# Reviewing an antibody Fv against the 3-isopropylmalate dehydratase small subunit

Target, the bacterial 3-isopropylmalate dehydratase small subunit (possibly one domain of it): MMKGKAHCYPRDHINTDEIIPARYLNMDQERELAAHAMEDIDKTFVKKVNEGDFIVAGEDFGCGSSREHAVWALRGAGIRAVIAGSFARIFYRNCINNGFLAVECPEAVQKVHTGDSLTIDVKSGKILNETKQESYTFTPVPDFALQILESGGLMKTIIQKVKA

Starting antibody Fv, heavy then light variable domain: VH: QVHLQQSGAELLRPGTSVKMSCKASGYTFTDHFIGWTKQRPGHGLEWIGDIFPEEGFINYNEKFKGKATLTADKSSSTAYMQFSSLTSEDSAIYYCARIGILEKGTFAMDYWGQGTSVTVSS VL: DIILTQDELSNPVTSGESVSISCRSSKSLLPLPGRSTLNWFLQRPGQSPQLLIYLISKRFSGVSDRFSGSGSGTDFTLEISRVKAEDVGVYYCQQDNNSPSTFGGGTKLEIK

Predicted structure:
């Protein structure tokens, strides 16, 4: 169960240069890239986003170049998942490889507004909009992607137990 | 010449509400958050919340959630803060401030209004 | 909530001297994207606060180079060289690293 606020950019074809401008690509630390996430779309993005929040976007999110910097920038800014009508294939693969959730849900794109409080249940394929008292169903994440997500969460749990 | 003009002093009774205004000029109102702070006499400053007028997006200090209501009117370039169920503890000077976008994508309260004095007396 | 502690100055300052104002944080303030980490404000008597320093050490536009900020982790300092009458007021530090943003209690600067 993932909880956070939505940040809506309901435009189709938001490309990787818009997610992280090419002028920052010689940065290879996630924190450095995160300071400029979405900068050319919304210069206030990093102030709005809190840890665990979501992006909601239109069709073909992450189109353009195949650079992983786009995923790193979003994750570093505190985004837990992107909800979109669809994703560019290579961007979707980069999300999976980095343990970053990408959710296809056209209904949510049409109905969710910036500031809405969302709860995503990845196993059941449901998004609860707590603000609007609505629920949307999305295509369940493939089992291999779930295993990668759970391994990322499992690794954090193991580290926390060792430190306790 | 960024300027924030706040509404005048208020003298109010307990249990009532107040709505104060913050009119912005000298910049594009919808490009910046407006933040609100509380200053009691002899005390420090306390952050209440901020609002992004373009979308109506709001961050509240949890302490003031349900007590303060932030709004903005884009057509008049004016931000508002309403306090409900006033008590003597709400007697303070309330400031609005523009949240500037500074070097390295950094945000800070760069220009402040003159303050609105609120006095709640029985 | 992060508590910022500011010490009182022990004595009024002589005009032309330098003064250091401290701000200690209850938790380490690590730089975060889009966060200023620690800011400094001056509130002159009868006026609203004005921004002096942001991002620990960056002077805001129009602020005299007599003001400088430094520090990291839990310990931060505002230095004022060649103190003038116009510097009289209360100095506040503010963290914007963790929600809610919080301010220090203020340090009053007086001149003999």
């Amino acid at each position: 169960m993932m909880k956070g606020k939505a940040h809506c950019y309901p435009r189709d074809h938001i490309n990787t240069d818009e997610i992280i401008p090419a002028r920052y690509l010689n940065m290879d630390q996630e924190r450095e890239l995160a300071a400029h996430a979405m900068e050319d779309i919304d210069k206030t993005f990093v102030k709005k986003v809190n840890e665990g929040d979501f992006i909601v976007a239109g069709e073909d999110f992450g189109c353009g170049s195949s650079r992983e910097h786009a995923v790193w920038a979003l994750r570093g800014a505190g985004i837990r998942a992107v909800i979109a009508g669809s994703f560019a294939r290579i961007f979707y693969r980069n999300c999976i490889n980095n343990g970053f959730l990408a959710v296809e849900c056209p209904e949510a794109v049409q109905k969710v507004h910036t500031g809405d409080s969302l709860t995503i249940d990845v196993k059941s394929g449901k998004i609860l909009n707590e603000t609007k008292q609505e629920s949307y169903t999305f295509t369940p994440v493939p089992d291999f992607a779930l295993q990668i997500l759970e391994s990322g969460g499992l690794m954090k749990t193991i580290i926390q137990k060792v430190k306790a | 010449q960024v300027h924030l003009q706040q509404s005048g002093a208020e003298l109010l009774r307990p249990g009532t509400s107040v709505k104060m205004s913050c009119k912005a000029s000298g910049y594009t109102f919808t490009d910046h958050f407006i933040g609100w702070t509380k200053q009691r006499p002899g005390h420090g400053l306390e952050w209440i919340g901020d609002i992004f007028p373009e979308e109506g997006f709001i961050n509240y200090n949890e302490k003031f959630k349900g007590k303060a209501t932030l709004t903005a009117d884009k057509s008049s370039s004016t931000a508002y803060m309403q306090f409900s169920s006033l008590t003597s503890e709400d007697s303070a000077i309330y400031y609005c401030a523009r949240i500037g976008i500074l070097e390295k994508g950094t945000f800070a309260m760069d220009y402040w209004g003159q303050g609105t004095s609120v006095t709640v007396s029985s | 909530d992060i508590i910022l502690t500011q010490d009182e100055l022990s004595n009024p300052v002589t005009s032309g001297e330098s003064v250091s104002i401290s701000c200690r944080s209850s938790k380490s303030l690590l730089p975060l994207p889009g966060r200023s980490t620690l800011n400094w404000f001056l509130q002159r008597p009868g006026q609203s606060p004005q921004l002096l320093i942001y991002l620990i050490s960056k002077r805001f536009s129009g602020v005299s180079d007599r003001f400088s900020g430094s520090g990291s982790g839990t310990d931060f300092t505002l230095e004022i060289s060649r103190v003038k009458a116009e510097d009289v007021g209360v100095y506040y530090c503010q963290q914007d690293n963790n929600s809610p943003s919080t301010f220090g209690g203020g340090t009053k600067l007086e001149i003999k």

Residues are numbered sequentially along each chain, not by an antibody scheme. The target enzyme belongs to leucine biosynthesis. Every structure and every binding outcome here is a computer prediction; nothing has been measured in the laboratory.

## The site

The site is rich in positive charge. Target Lys43, Thr44, Val46, Lys47 and Lys48 form its center, with Asn50 close by. Lys5, His7 and Thr114 lie on one side, and the helical residues Arg31, Ala34 and Ala35 on another.

In the starting model, the heavy chain covers the center. Heavy Phe33, Phe52 and Phe107 pack around target Thr44 and the neighboring lysines, while heavy Phe57 reaches His7, Lys48 and Thr114. Heavy Asp50 forms a salt bridge with target Lys47, and heavy Glu55 forms one with Lys48, though Glu55 also sits near the like-charged Asp42. On the light chain, Pro33 packs against target Ala34 and Ala35, and Arg35 hydrogen-bonds to Asn50 despite having Lys47 nearby.

## Heavy F107L and light G34D

This candidate changes the starting design at heavy 107, in CDR-H3, and light 34, in CDR-L1. Predicted affinity falls, and the starting design remains the running best. Heavy Phe107 had packed on target Thr44, Val46 and Lys47, while light Gly34 made only slight contact with Val46. The model cannot place either new side chain reliably. Losing the aromatic ring at heavy 107 may contribute, but the pair does not separate the two effects.

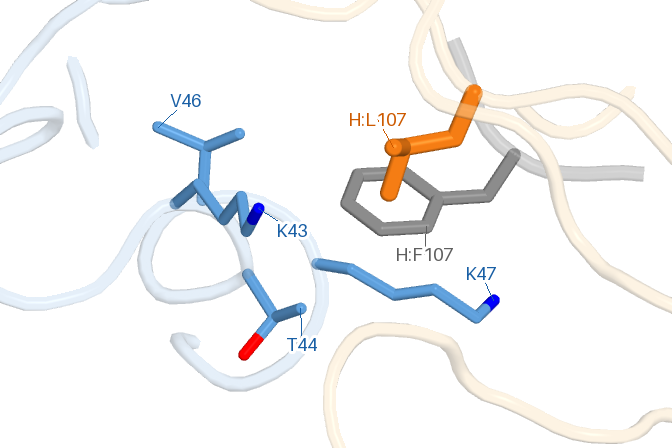
Close-up of heavy F107L near target Lys43, Thr44, Val46 and Lys47, with the old side chain gray, the new one orange and the target blue. In every panel, a dashed line is a polar contact in that particular model; the text follows the consensus of the predictions, so the two can differ.

## Heavy F33I and F52Q

Two heavy-chain aromatics change together here, Phe33 in CDR-H1 and Phe52 in CDR-H2. Predicted binding is weaker, so the running best is unchanged. Both rings had packed on target Thr44 and Lys48, and Phe33 also on Lys47. The new contacts are too uncertain to read. A plausible inference is that the site misses aromatic surface, though either mutation could carry more of the loss.

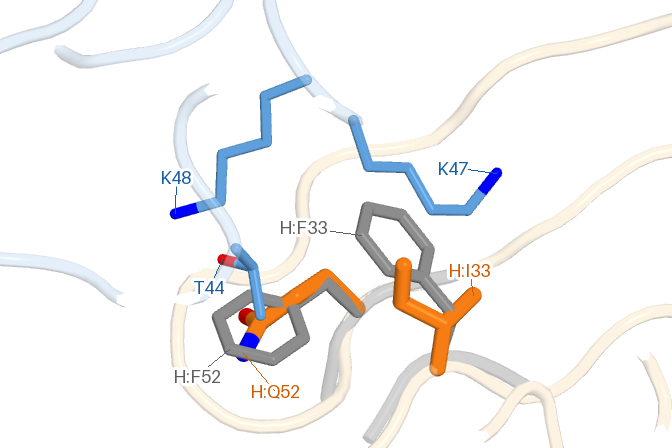
Close-up of heavy F33I and F52Q, laid onto the earlier design's pose, with target Thr44, Lys47 and Lys48.

## Heavy I58A and light P33F

This candidate trims heavy Ile58 in CDR-H2 to Ala and replaces light Pro33 in CDR-L1 with Phe. Predicted affinity falls; neither mutation is kept. Heavy Ile58 had only brushed target Lys5, whereas light Pro33 had packed on Ala34 and Ala35. The model offers no dependable new arrangement. Phe is bulkier than Pro and may fit poorly beside those alanines, but the effect of I58A is not isolated.

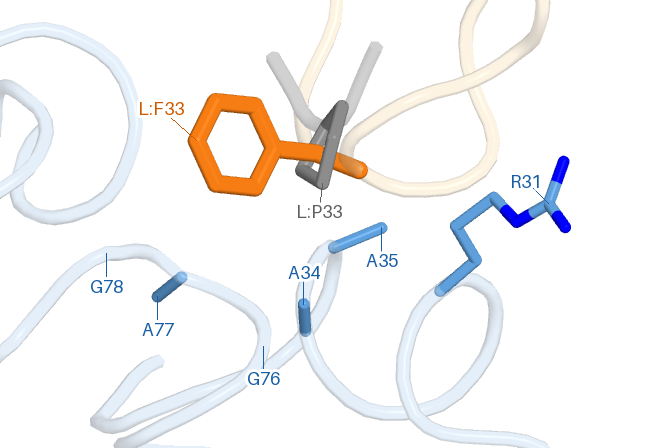
Close-up of light P33F near target Arg31, Ala34, Ala35, Gly76, Ala77 and Gly78.

## Heavy F33W

A single mutation enlarges the aromatic side chain at heavy 33. Relative to the running best, predicted binding is weaker, and Phe33 stays. That Phe packs on target Thr44, Lys47 and Lys48; where the Trp would settle is unclear. Its extra size may be hard to accommodate in this particular setting.

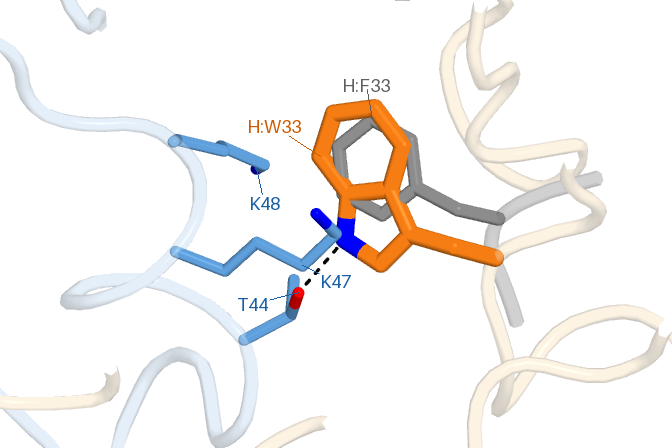
Close-up of heavy F33W near target Thr44, Lys47 and Lys48.

## Heavy F107L and light L30I

Heavy F107L returns, this time beside a subtle change at light 30 in CDR-L1. Predicted affinity falls, leaving the running best in place. Heavy Phe107 had its packing on target Thr44, Val46 and Lys47 to lose, while light Leu30 had no lasting contact with the target. The new placements are again unreliable. The result is consistent with a need for the aromatic ring at heavy 107, but does not prove it.

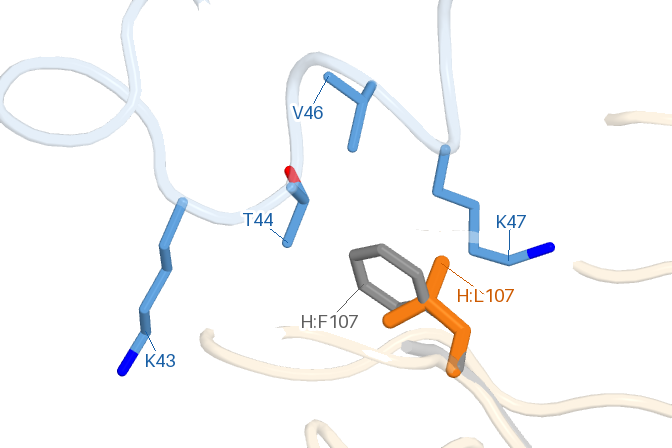
Close-up of heavy F107L, laid onto the earlier design's pose, with target Lys43, Thr44, Val46 and Lys47.

## Light P33Q

Only light Pro33 changes, to the polar Gln. Predicted binding is stronger, and this candidate becomes the running best. Pro33 had packed on target Ala34 and Ala35. Gln33 touches those residues more lightly, but also reaches Arg31, Gly76 and Ala77. Elsewhere, light Asp96 gains a salt bridge with target Lys47, while heavy Lys104 comes near the like-charged Arg23. A polar side chain may suit the edge near Arg31 better than Pro does.

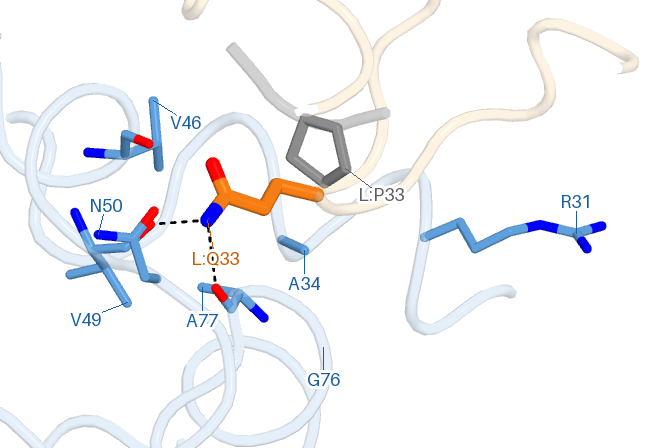
Close-up of light P33Q near target Arg31, Ala34, Val46, Val49, Asn50, Gly76 and Ala77.

## Heavy E55D and light G34A

Heavy Glu55 shortens to Asp, and light Gly34 gains a methyl group as Ala. Predicted affinity rises, and both mutations carry forward. Heavy Asp55 keeps the salt bridge with target Lys48 but loses Glu55's packing on Thr114 and its closeness to Asp42. Light Gly34 had a backbone-to-backbone hydrogen bond with Arg31; light Ala34 instead makes slight contact with target Arg31, Ala34, Ala35 and Val46. Heavy Phe57 no longer packs on Gly115, and heavy Lys65 now sits near the like-charged Lys5. Relief of the repulsion near Asp42 may help, but the gain belongs to the pair.

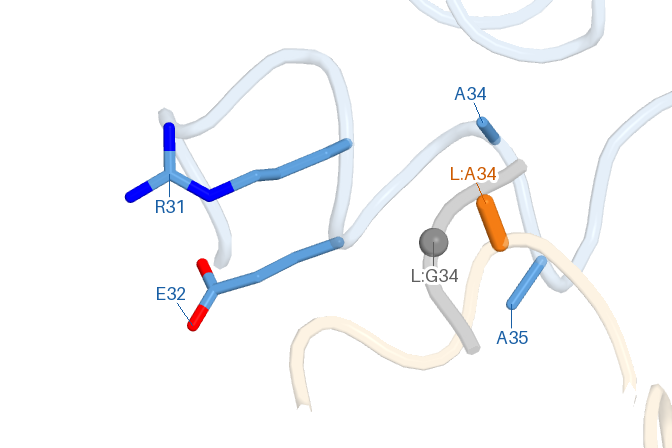
Close-up of light G34A near target Arg31, Glu32, Ala34 and Ala35.

## Heavy F52Y and light S99N

Heavy Phe52 becomes Tyr, and light Ser99, in CDR-L3, becomes Asn. Predicted binding is stronger, so this candidate is the new running best. Heavy Tyr52 still packs on target Thr44 but no longer on Lys48. Light Ser99 had only grazed Asn50; the backbone of light Asn99 now hydrogen-bonds to it. Tyr keeps an aromatic ring while adding polarity, which may suit this charged surface. The contacts do not show which mutation matters more.

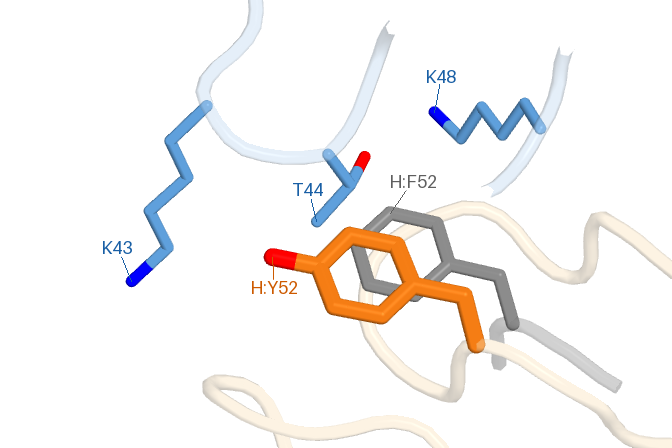
Close-up of heavy F52Y near target Lys43, Thr44 and Lys48.

## Heavy F33W and light P31E

Trp is placed at heavy 33 again, now in the updated design and alongside an acidic residue at light 31 in CDR-L1. Predicted affinity rises, and both mutations enter the running best. Heavy Trp33 packs on the same target residues as Phe33 did: Thr44, Lys47 and Lys48. Light 31 has no lasting target contact before or after. Elsewhere, the side chain of heavy Asn59 gains a hydrogen bond to the backbone of Lys47, and heavy Phe107 packs on Thr44. Since F33W alone weakened predicted binding in the starting design, the value of Trp probably depends on its surroundings, its partner mutation or both.

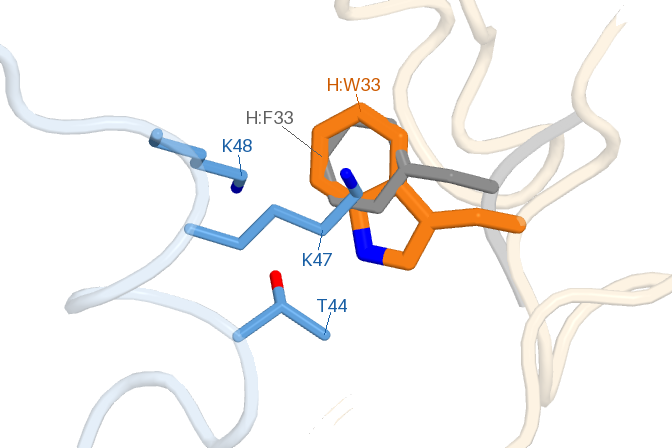
Close-up of heavy F33W near target Thr44, Lys47 and Lys48.

## Heavy N59F

This single mutation exchanges the polar Asn59 in CDR-H2 for Phe. Predicted binding is far weaker, and the running best stands. The hydrogen bond from the Asn59 side chain to the backbone of target Lys47 disappears. Phe59 packs on Lys48 instead, and the modelled binding pose shifts. The likely reason is that a Phe side chain cannot replace the lost hydrogen bond.

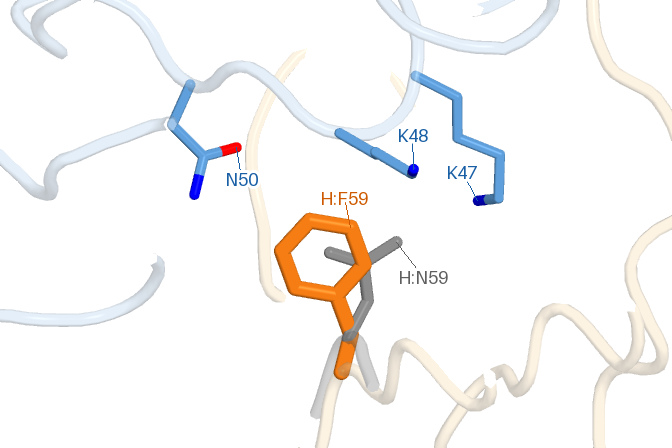
Close-up of heavy N59F near target Lys47, Lys48 and Asn50.

## Heavy N59Y and light L30H

Heavy Asn59 now becomes Tyr, while light Leu30 becomes His. Predicted affinity falls sharply, so Asn59 and Leu30 remain. Tyr59 does not recover the bond to the Lys47 backbone; it makes only glancing contact with target Lys48, Asn50 and Asp53. Light Leu30's slight touch on Arg31 is lost, as is heavy Phe107's packing on Thr44. Tyr is polar but much larger than Asn, so size may be part of the problem. The contribution of L30H is unresolved.

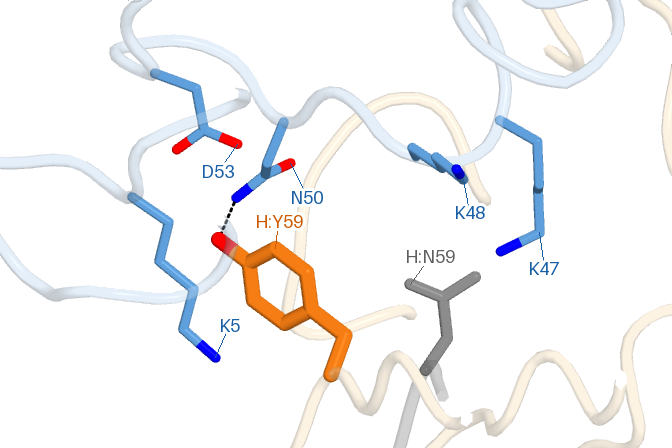
Close-up of heavy N59Y near target Lys5, Lys47, Lys48, Asn50 and Asp53.

## Heavy D50L and N59F

Here Phe at heavy 59 is joined by Leu at heavy 50, also in CDR-H2. Predicted binding is far weaker, and neither mutation is adopted. In the running best, Asp50 forms a salt bridge with target Lys47, and the Asn59 side chain bonds to that residue's backbone. Neither replacement has a trustworthy placement. Neither Leu nor Phe can supply those polar interactions, a likely reason for the drop, though N59F alone already causes a large one.

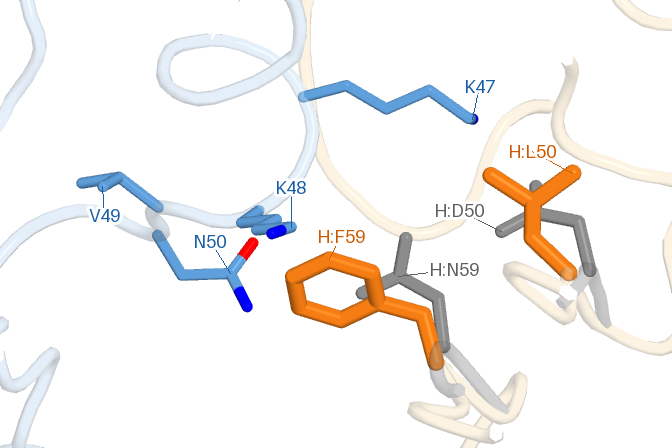
Close-up of heavy N59F and D50L, laid onto the earlier design's pose, with target Lys47, Lys48, Val49 and Asn50.

## Heavy W33F and D50L

This candidate restores Phe at heavy 33 and puts Leu at heavy 50. Predicted affinity is about level with the running best, which is retained. Phe33 packs on the same target residues as Trp33. Leu50 exchanges the salt bridge with Lys47 for packing on it. The Asn59 side chain bonds to the backbone of Lys48 instead of Lys47, and heavy Tyr52 gains packing on Lys48. Against that, heavy Phe107 loses its packing on Thr44, and light Arg35 its hydrogen bond to the Lys47 backbone. The new packing may offset the lost polar contacts.

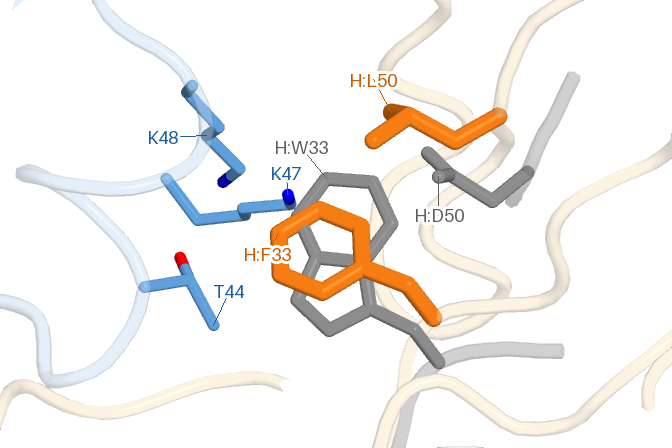
Close-up of heavy W33F and D50L near target Thr44, Lys47 and Lys48.

## Heavy W33F and N59F

Phe33 appears again, paired this time with Phe at heavy 59. Predicted binding is far weaker, so the running best keeps Trp33 and Asn59. Trp33 had packed on target Thr44, Lys47 and Lys48, and Asn59 had bonded to the Lys47 backbone; the replacements cannot be placed with confidence. Loss of the Asn59 hydrogen bond is a likely factor, in line with N59F alone.

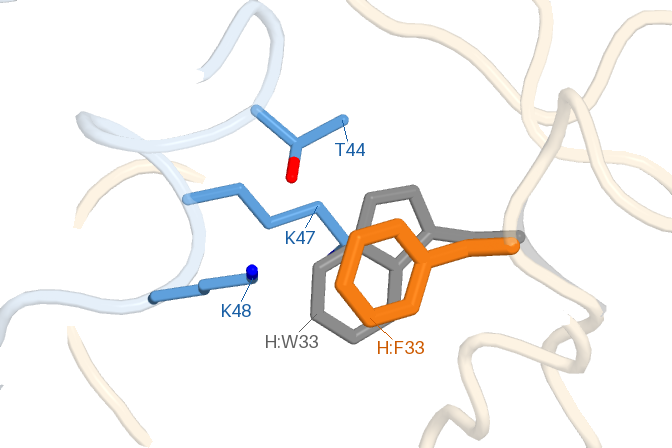
Close-up of heavy W33F, laid onto the earlier design's pose, with target Thr44, Lys47 and Lys48.

## Heavy D50L

Leu at heavy 50 is now modelled alone, with Trp33 left in place. Predicted affinity falls sharply, and Asp50 stays in the running best. Leu50 again packs on target Lys47 in place of the salt bridge, and Asn59 again bonds to the Lys48 backbone. Heavy Phe107's packing on Thr44 and light Arg35's bond to the Lys47 backbone are lost, as they were beside Phe33. This time heavy Ile99 also stops packing on Lys47, while light Ala34 packs on Arg31. Leu50 may be tolerated beside Phe33 but not beside the larger Trp33.

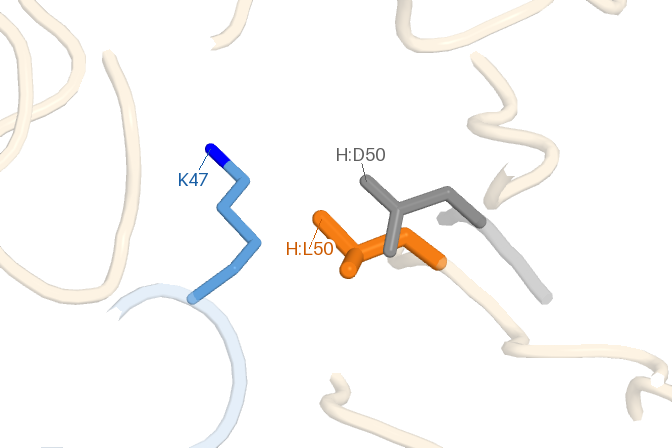
Close-up of heavy D50L near target Lys47.

## Heavy N59V and F107Y

Heavy Asn59 becomes Val, and heavy Phe107 becomes Tyr. Predicted binding is far weaker, and the running best does not change. Asn59 had bonded to the backbone of target Lys47, while Phe107 had packed on Thr44, Val46 and Lys47. No reliable contacts emerge for either replacement. Val cannot make the side-chain hydrogen bond, which may explain part of the loss; the share due to F107Y is unknown.

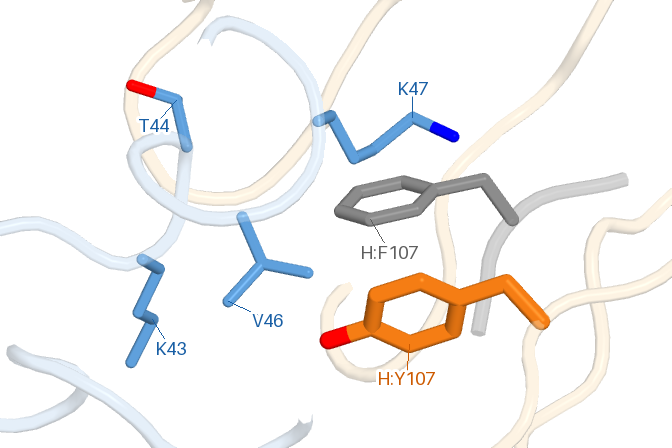
Close-up of heavy F107Y near target Lys43, Thr44, Val46 and Lys47.

## The overall best design

The overall best is the candidate that introduced heavy F33W with light P31E. It also carries heavy F52Y and E55D, and light P33Q, G34A and S99N. Its predicted affinity is far higher than the starting design's, and its interface is modelled with confidence.

Best design, heavy then light variable domain: VH: QVHLQQSGAELLRPGTSVKMSCKASGYTFTDHWIGWTKQRPGHGLEWIGDIYPEDGFINYNEKFKGKATLTADKSSSTAYMQFSSLTSEDSAIYYCARIGILEKGTFAMDYWGQGTSVTVSS VL: DIILTQDELSNPVTSGESVSISCRSSKSLLELQARSTLNWFLQRPGQSPQLLIYLISKRFSGVSDRFSGSGSGTDFTLEISRVKAEDVGVYYCQQDNNNPSTFGGGTKLEIK

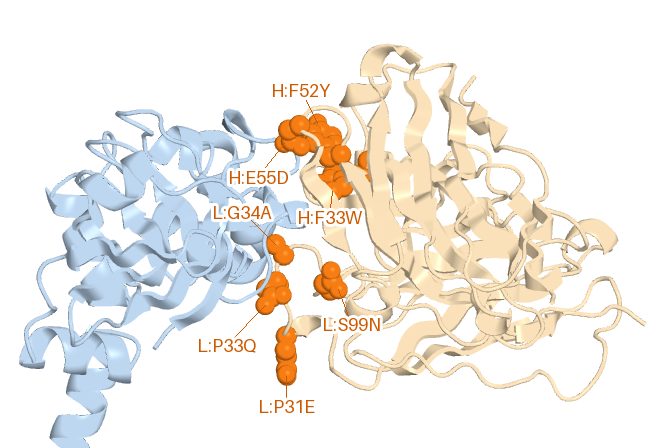
The whole complex, with the target pale blue, the binder pale orange and the side chains that differ from the start shown as orange spheres.

## What this target wants from a binder

The predictions favor a heavy chain that combines aromatic packing with well-placed acidic and polar groups over target Thr44, Lys47 and Lys48. At heavy 33, keep an aromatic residue. Trp belongs to the best design, but it weakened predicted binding when introduced alone at the start, so judge it in context. At heavy 52, Tyr and Phe both appear in good designs, while Gln did poorly alongside F33I. At heavy 107, keep Phe: Leu and Tyr appeared only in weaker candidates, though always with another mutation.

Match the lysines with acid. Asp at heavy 50 pairs with Lys47, and replacing it with Leu is costly beside Trp33, though roughly neutral when Phe33 returns. Asp at heavy 55 pairs with Lys48 and avoids the closeness to Asp42 seen with Glu, but its benefit was never separated from light G34A.

Protect heavy Asn59. Its small polar side chain reaches the Lys47 backbone, and Phe alone is enough for a large predicted loss. Tyr and Val fared just as badly in combinations, so avoid bulky or purely hydrophobic replacements there.

On the light chain, Gln at position 33 has the clearest support, having helped alone; Phe appeared only in a weaker pair. Small Ala at position 34 is favored over Asp, again from paired mutations. Asn99 and Glu31 came with gains but lack isolated evidence, and Glu31 shows no steady contact that would explain a benefit.